The target was a DUF1918 domain-containing protein.

Target sequence: MHAHDGDRLVVEGTRVGSPRREGEVLETHGPDGGPPFLVRWSDGAQCLVYPGTDAHIEPGAPTTPAAPASG

Starting minibinder sequence: SIYSRETDRWLDPNGNPVTLRMIVNLVSPGLFSITITVIGINFLYNVEVAPRPMSRRQIRRMERDLRRVVRRIIRRRHRRQ

Backbone model:
């Protein structure tokens, strides 16, 4: 699993009762952008995360040099 | 828990001692949950490690690598202040 600064880490929760969480990847600290990720959760707390199979990376917003499509 | 370990203490840029405490639990056969607490700082309290298959060698490597990462994060935060 690989990420870039600004991507989103989404943890689905593999059990009923485990809440889905989202956080911003602030830094990647593994080789080639791999884990652990320094993540800021929605409550502002920062945590180092070694994600599991219930997590995935979603790209952050595109970099500024390319304008958003139609927008 | 199966076992617990603490790293040797090190000093942050302000001279405050920091250590990592690692607790390993068996979740199911071949699957371990690892809890790591950062002791001595208040802005980065926990390391979350999703349960995964790991050998003892891999766990010890994670411990060493994580110590380096935490030291780097602390140094960056100190520089910003």

All structures and binding effects described here are model predictions, and experiments might show something different.

## Design 1: E48S

The substitution E48S fell in the binder's fifth strand, where E48 formed a salt bridge with target R21, lay against target C47 and made backbone hydrogen bonds with target L48 and Y50. Predicted binding strength was far lower than for the starting design, which was kept. The variant could not be placed reliably on the target. Serine is short and neutral, so loss of the salt bridge was the likely cause.

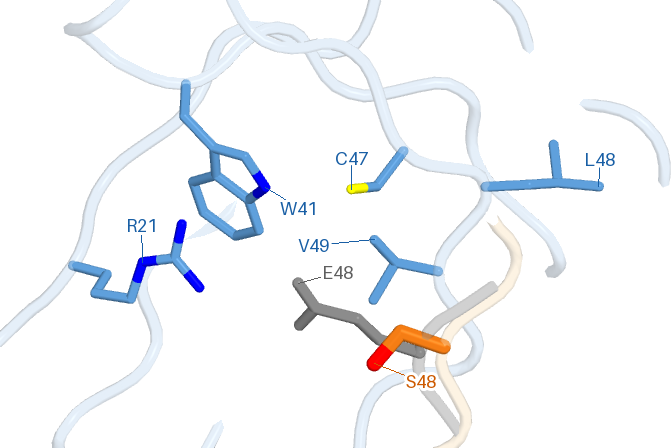
Close-up of E48S, with the old side chain in gray, the new one in orange and target residues R21, W41, C47, L48 and V49 in blue. Dashes in these pictures mark polar contacts in a single prediction; the text counts only contacts that most of the models share.

## Design 2: L66F

L66F altered a leucine in the binder's first helix that rested against target Y50. With this substitution, the complex was expected to form far less readily than with the starting design, and leucine stayed. No dependable bound arrangement emerged. Phenylalanine may have been too bulky for the space between the helix and the tyrosine ring.

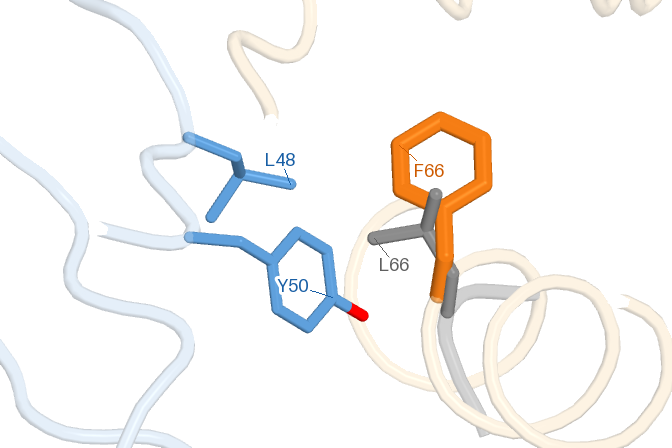
L66F beside target L48 and Y50.

## Design 3: Y45M

Y45M replaced a fifth-strand tyrosine that had no lasting contact with the target. Set against the starting design, the variant was a stronger predicted binder, and it became the best design so far. M45 grazed target L38 and Q46, while binder R72 gained a hydrogen bond to target H29 and binder V47 lost contact with target Y50. A flexible methionine probably fitted this surface more easily than a rigid ring.

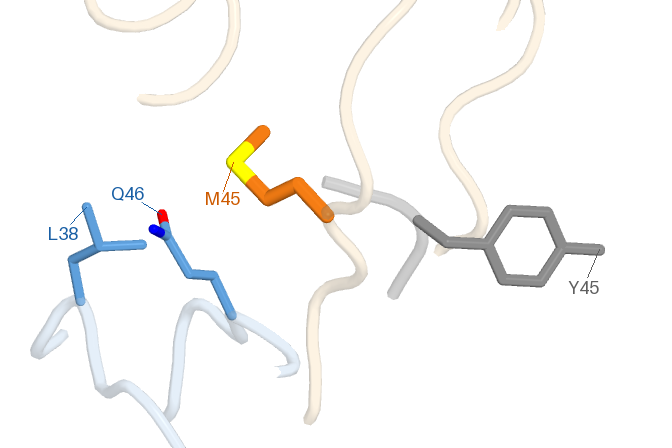
Y45M with target L38 and Q46.

## Design 4: E48M

On the design carrying M45, E48M replaced the glutamate that paired with target R21. The substitution was predicted to weaken binding greatly and was set aside. M48 kept the contact with target C47 and both backbone hydrogen bonds, but the salt bridge disappeared, as did the bond from binder R72 to target H29. Strand pairing and nonpolar contact apparently could not make up for the missing charge.

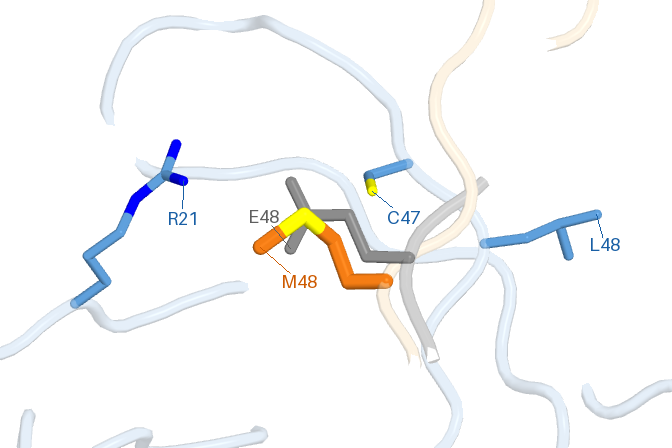
E48M near target R21, C47 and L48.

## Design 5: V47L

V47L enlarged a fifth-strand valine that sat against target L48. The modelled outcome was much looser binding than for the best design so far, so valine was retained. The position of the bound variant was uncertain. Leucine is longer than valine and less inclined to form a strand, and either difference could have disturbed the fit.

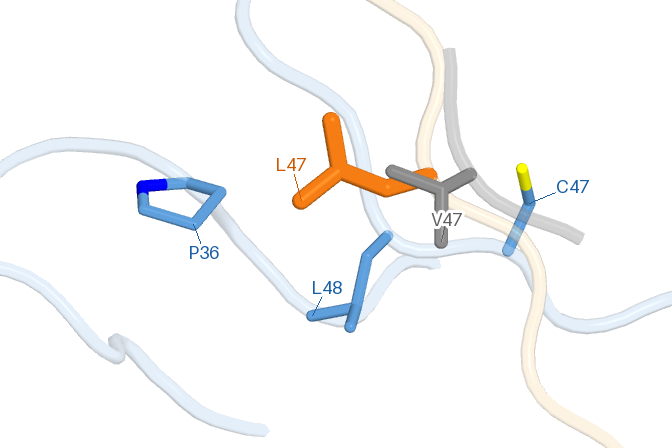
V47L alongside target P36, C47 and L48.

## Design 6: E48F

E48F put an aromatic ring in place of the glutamate that touched target R21 and C47. Computed binding strength fell far below that of the best design so far, and the substitution was dropped. No trustworthy model of the complex resulted. Phenylalanine offered ample surface but no negative charge, which was presumably what the arginine required.

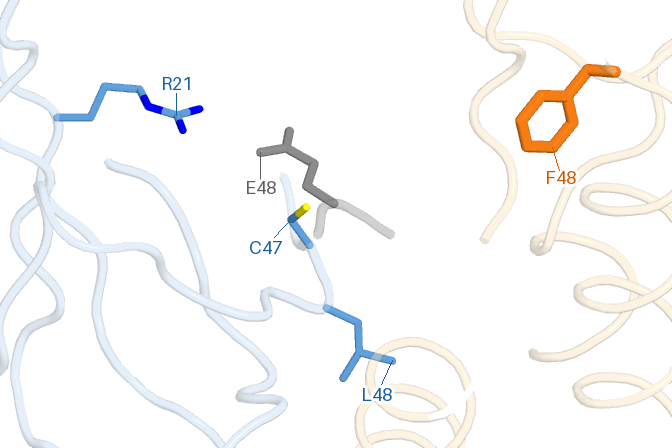
E48F laid onto the earlier design's pose, with target R21, C47 and L48.

## Design 7: R77M

R77M changed an arginine in the first helix that donated a hydrogen bond to target Q46. With methionine there, the complex was predicted to form less readily, and arginine was kept. M77 made no persistent contact with the target, although binder V47 regained its contact with target Y50. The lost hydrogen bond probably outweighed that gain.

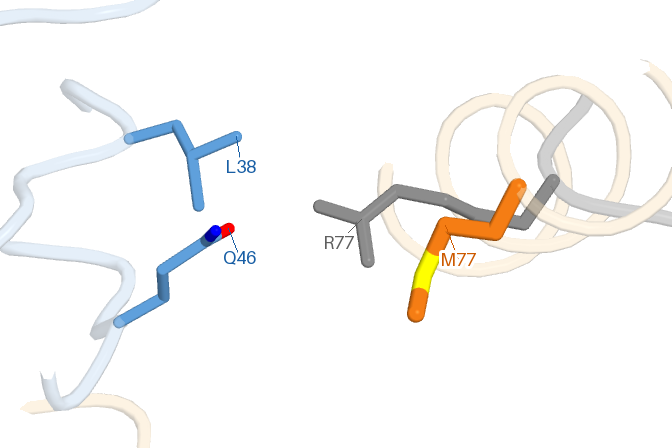
R77M with target L38 and Q46.

## Design 8: L66I

L66I exchanged the helix leucine next to target Y50 for its isomer. Compared with the best design so far, the variant was a stronger predicted binder, and I66 was carried forward with M45. Isoleucine still lay against target Y50, and binder V47 touched that ring again. Taken with L66F, this suggested that shape mattered here: moving the branch point seemed to improve packing, whereas adding a ring did not.

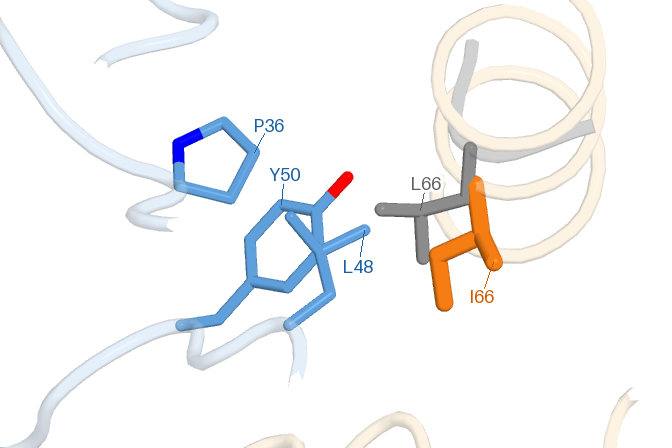
L66I near target P36, L48 and Y50.

## Design 9: M62I

M62I affected another residue of the first helix that leaned on target Y50. The substitution was predicted to leave binding about unchanged, and methionine stayed. I62 made the same contact, so this side of the ring appeared to accept either nonpolar side chain.

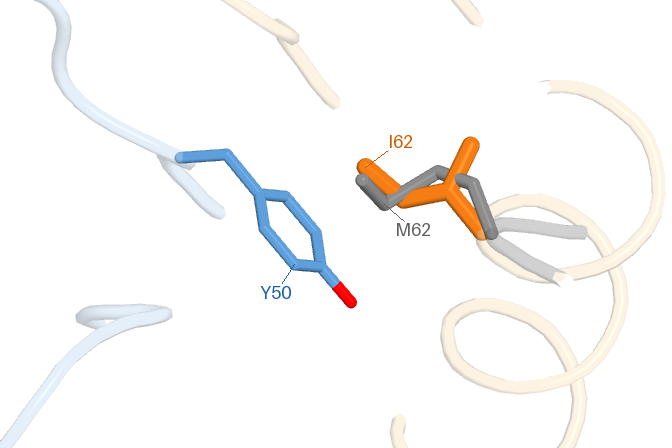
M62I beside target Y50.

## Design 10: D65N

D65N removed the charge from a helix aspartate that only brushed target Y50. Modelled binding was roughly on par with the best design so far, which remained in place. N65 touched the tyrosine just as lightly. The two side chains are similar in size, and the charge seemed to contribute little in this setting.

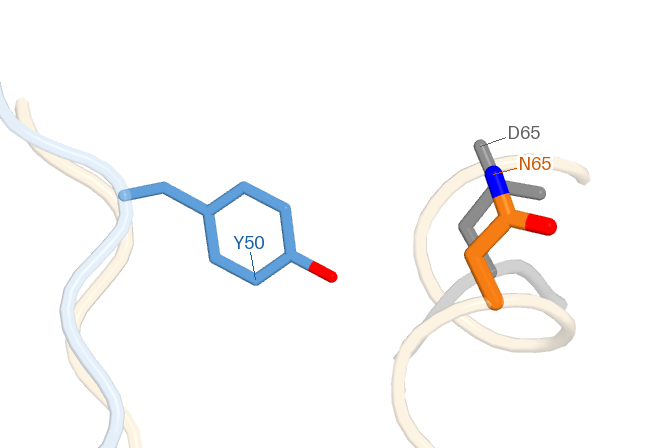
D65N next to target Y50.

## Design 11: E48L

E48L placed a branched hydrocarbon where glutamate had reached target R21. Predicted binding strength was much lower than for the best design so far, and glutamate was retained. The variant had no well-defined position on the target. Like methionine and phenylalanine, leucine probably failed to compensate for the lost ion pair.

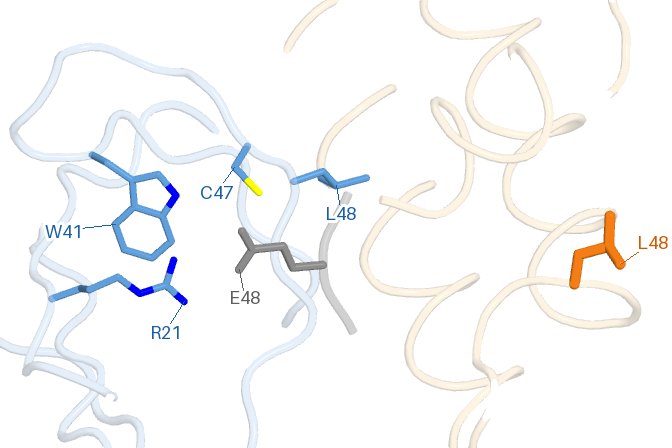
E48L laid onto the earlier design's pose, with target R21, W41, C47 and L48.

## Design 12: R52V

R52V lay in the loop after the binder's fifth strand, where R52 formed hydrogen bonds to the backbone of target Y50 and P51. After this substitution, the complex was expected to form far less readily, so arginine stayed. V52 had no sustained contact with the target. Its side chain lacks both the reach and the donor groups of arginine, which likely left this end of the strand unanchored.

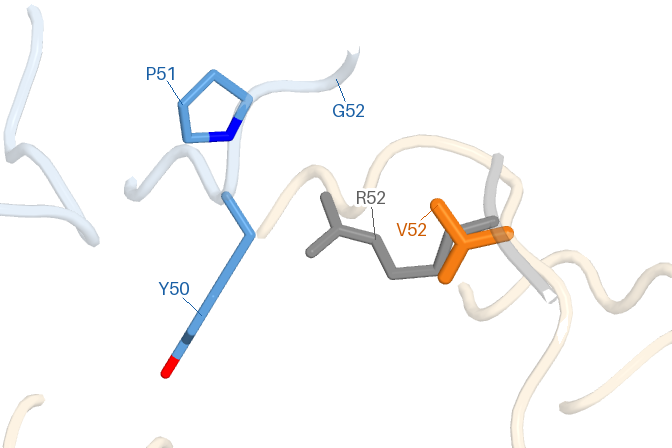
R52V with target Y50, P51 and G52.

## Design 13: V47L

V47L was made again, now alongside I66, where the valine touched both L48 and Y50 of the target. Against the best design so far, the variant was a far weaker predicted binder and was not kept. L47 preserved both contacts, but binder V69 lost its contact with target L48. The longer side chain may have crowded the place where the binder's strand and helix met the target.

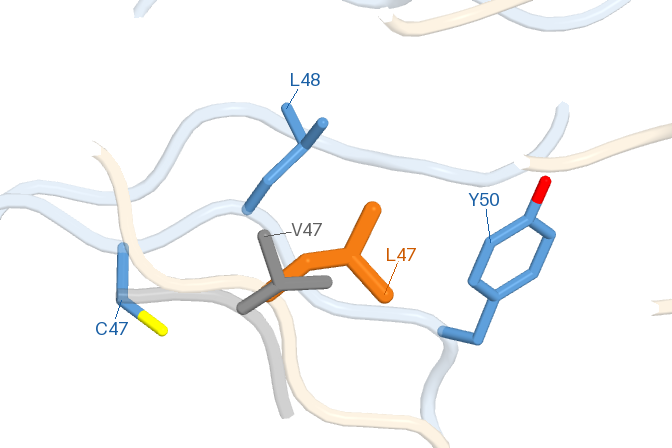
V47L beside target C47, L48 and Y50.

## Design 14: V47D

V47D introduced an acid in place of the same valine against target L48 and Y50. It was predicted to weaken binding sharply, and valine again remained. No reliable bound structure was obtained. Burying a carboxylate among nonpolar groups is costly, and aspartate also forms strands poorly, so both effects may have contributed.

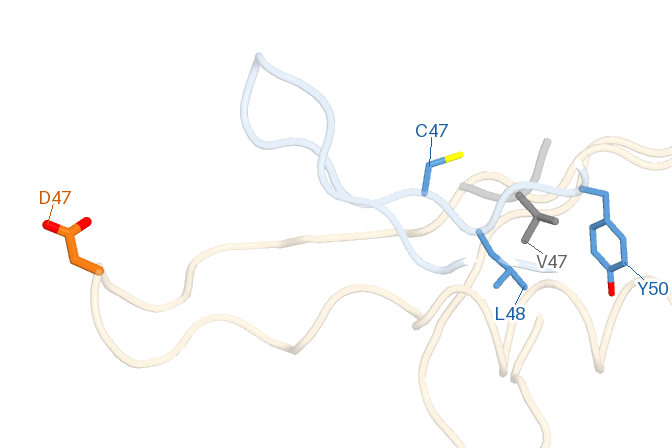
V47D laid onto the earlier design's pose, with target C47, L48 and Y50.

## Design 15: I36G

I36G removed a side chain in the binder's fourth strand that had no regular contact with the target. Modelled binding was tighter than for the best design so far, and G36 joined M45 and I66.

Glycine made no lasting target contact either, but the interface shifted. Binder M45 settled against target Q46, binder N46 met target C47, and binder D65 gained a hydrogen bond to target Y50, while binder V47 parted from target L48 and Y50. Removing bulk may have let the strand and helix adjust, although the contacts did not establish how.

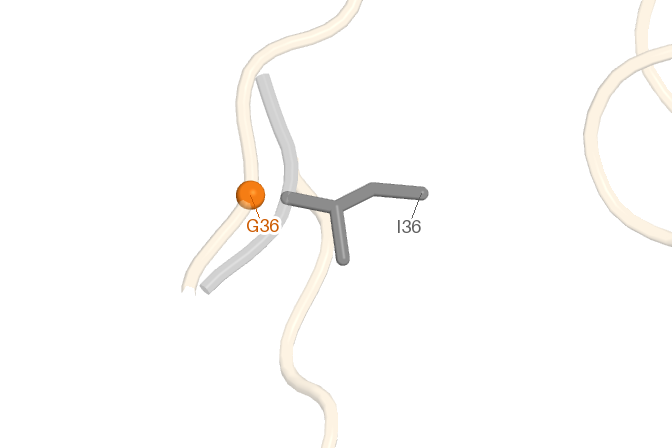
I36G, with no target residue close enough to be drawn.

## Design 16: E48R

On the design carrying G36, E48R reversed the charge of the residue paired with target R21. Computed binding strength was far below that of the best design so far, and the substitution was discarded. The bound arrangement could not be assigned with confidence. An attraction had been removed, and the two arginines may also have repelled each other.

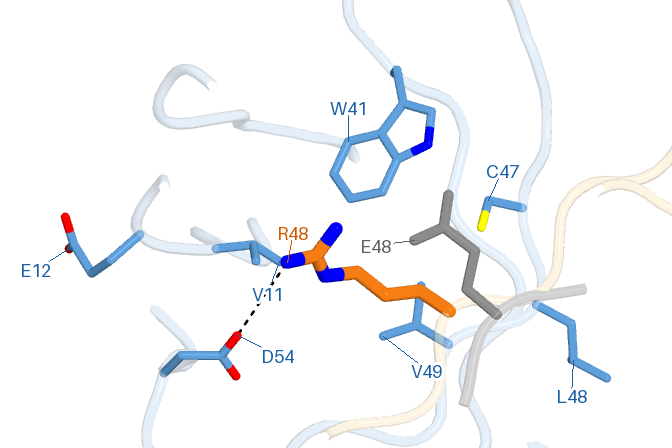
E48R with target residues including E12, W41, C47, L48 and D54.

## Design 17: V27Q

V27Q changed a valine in the binder's third strand that made no consistent contact with the target. With glutamine there, the complex was predicted to form much less readily, and valine was kept. Q27 did not engage the target either, yet binder M45 lost its packing against target L38 and Q46, and binder E48 its packing against target C47. The longer, polar side chain may have disturbed the fold supporting the fifth strand.

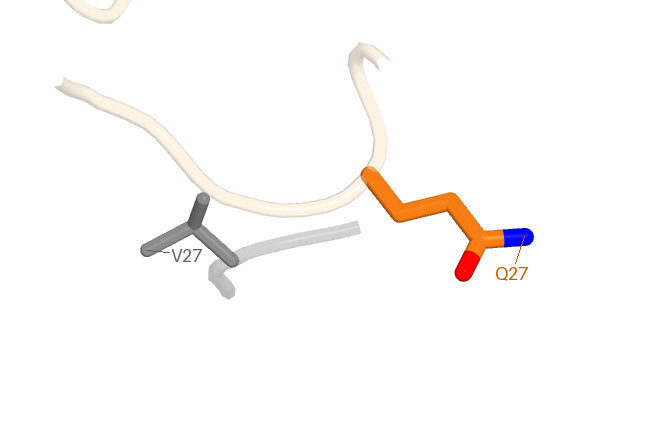
V27Q, with the old binder laid onto the new pose and no target residue close enough to be drawn.

## Design 18: E48A

E48A trimmed the glutamate that contacted target R21 and C47 to a methyl side chain. Relative to the best design so far, the variant was a much weaker predicted binder and was set aside. A48 kept the backbone hydrogen bonds to target L48 and Y50 and touched target V49, but no longer reached R21 or C47. As with methionine, the strands stayed paired, which again pointed to the salt bridge.

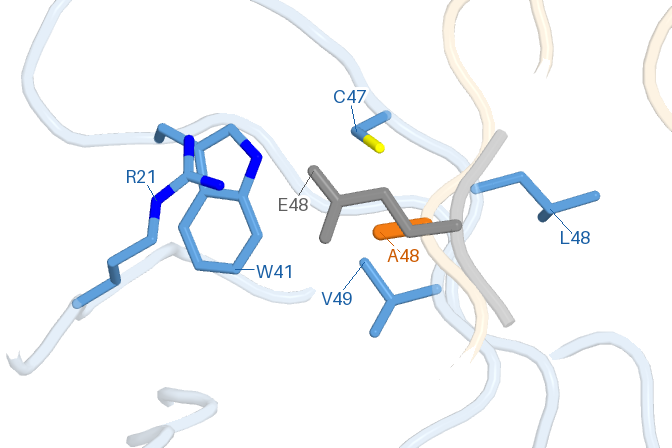
E48A among target R21, W41, C47, L48 and V49.

## Design 19: N46P

N46P replaced a fifth-strand asparagine that made backbone hydrogen bonds with target Q46 and L48 and rested on target C47. The substitution was predicted to leave binding about the same and was not carried forward.

P46 kept the contacts with target C47 and L48 but lost the bond to Q46, consistent with proline's lack of an amide hydrogen. Binder M45 came away from target L38 and Q46, while binder V47 returned to target L48 and binder R80 formed a salt bridge with target E27. These gains and losses may have roughly cancelled.

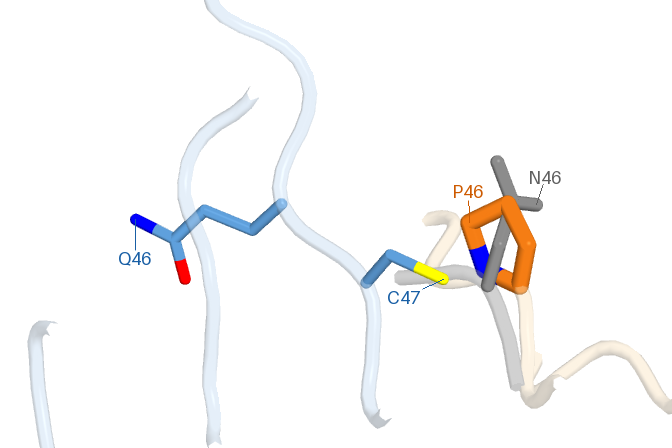
N46P beside target Q46 and C47.

## The final design

The best design overall was design 15, which combined Y45M, L66I and I36G. It was predicted to bind far better than the starting design, and its interface was modelled with confidence.

Final sequence: SIYSRETDRWLDPNGNPVTLRMIVNLVSPGLFSITGTVIGINFLMNVEVAPRPMSRRQIRRMERDIRRVVRRIIRRRHRRQ

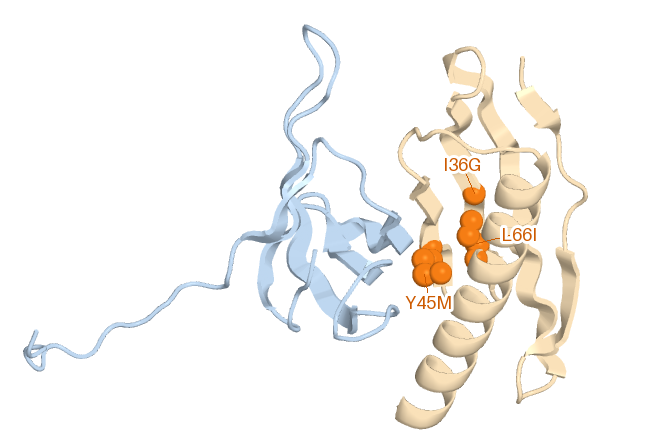
The whole final complex, with the target in pale blue, the binder in pale orange and the side chains that differ from the start as orange spheres.

## What the target wanted from a binder

The predictions favored a binder strand paired with the target backbone at Q46, L48 and Y50, through binder N46, E48 and A50. Position 48 needed glutamate, apparently for its salt bridge with target R21, since small, nonpolar, aromatic and positive replacements all fared far worse. Methionine was preferred to tyrosine at position 45, and valine to leucine or aspartate at position 47, whereas position 46 tolerated proline.

In the binder's helix, the predictions favored aliphatic side chains around target Y50, with isoleucine at position 66 and methionine or isoleucine at position 62. Binder V69 and I73 covered target H29 and L48, and binder R72 and R76 made polar contacts with target H29 and E27, respectively, although these four were never varied. Arginine was favored at binder positions 52 and 77, where it supplied hydrogen bonds that the nonpolar replacements could not.

Away from the contact surface, glycine was preferred to isoleucine at binder position 36, and valine to glutamine at position 27. The binder changes most clearly to be avoided, according to the predictions, were removing the acid at 48, enlarging or charging 47, placing phenylalanine at 66, giving up the arginine at 52 and introducing glutamine at 27.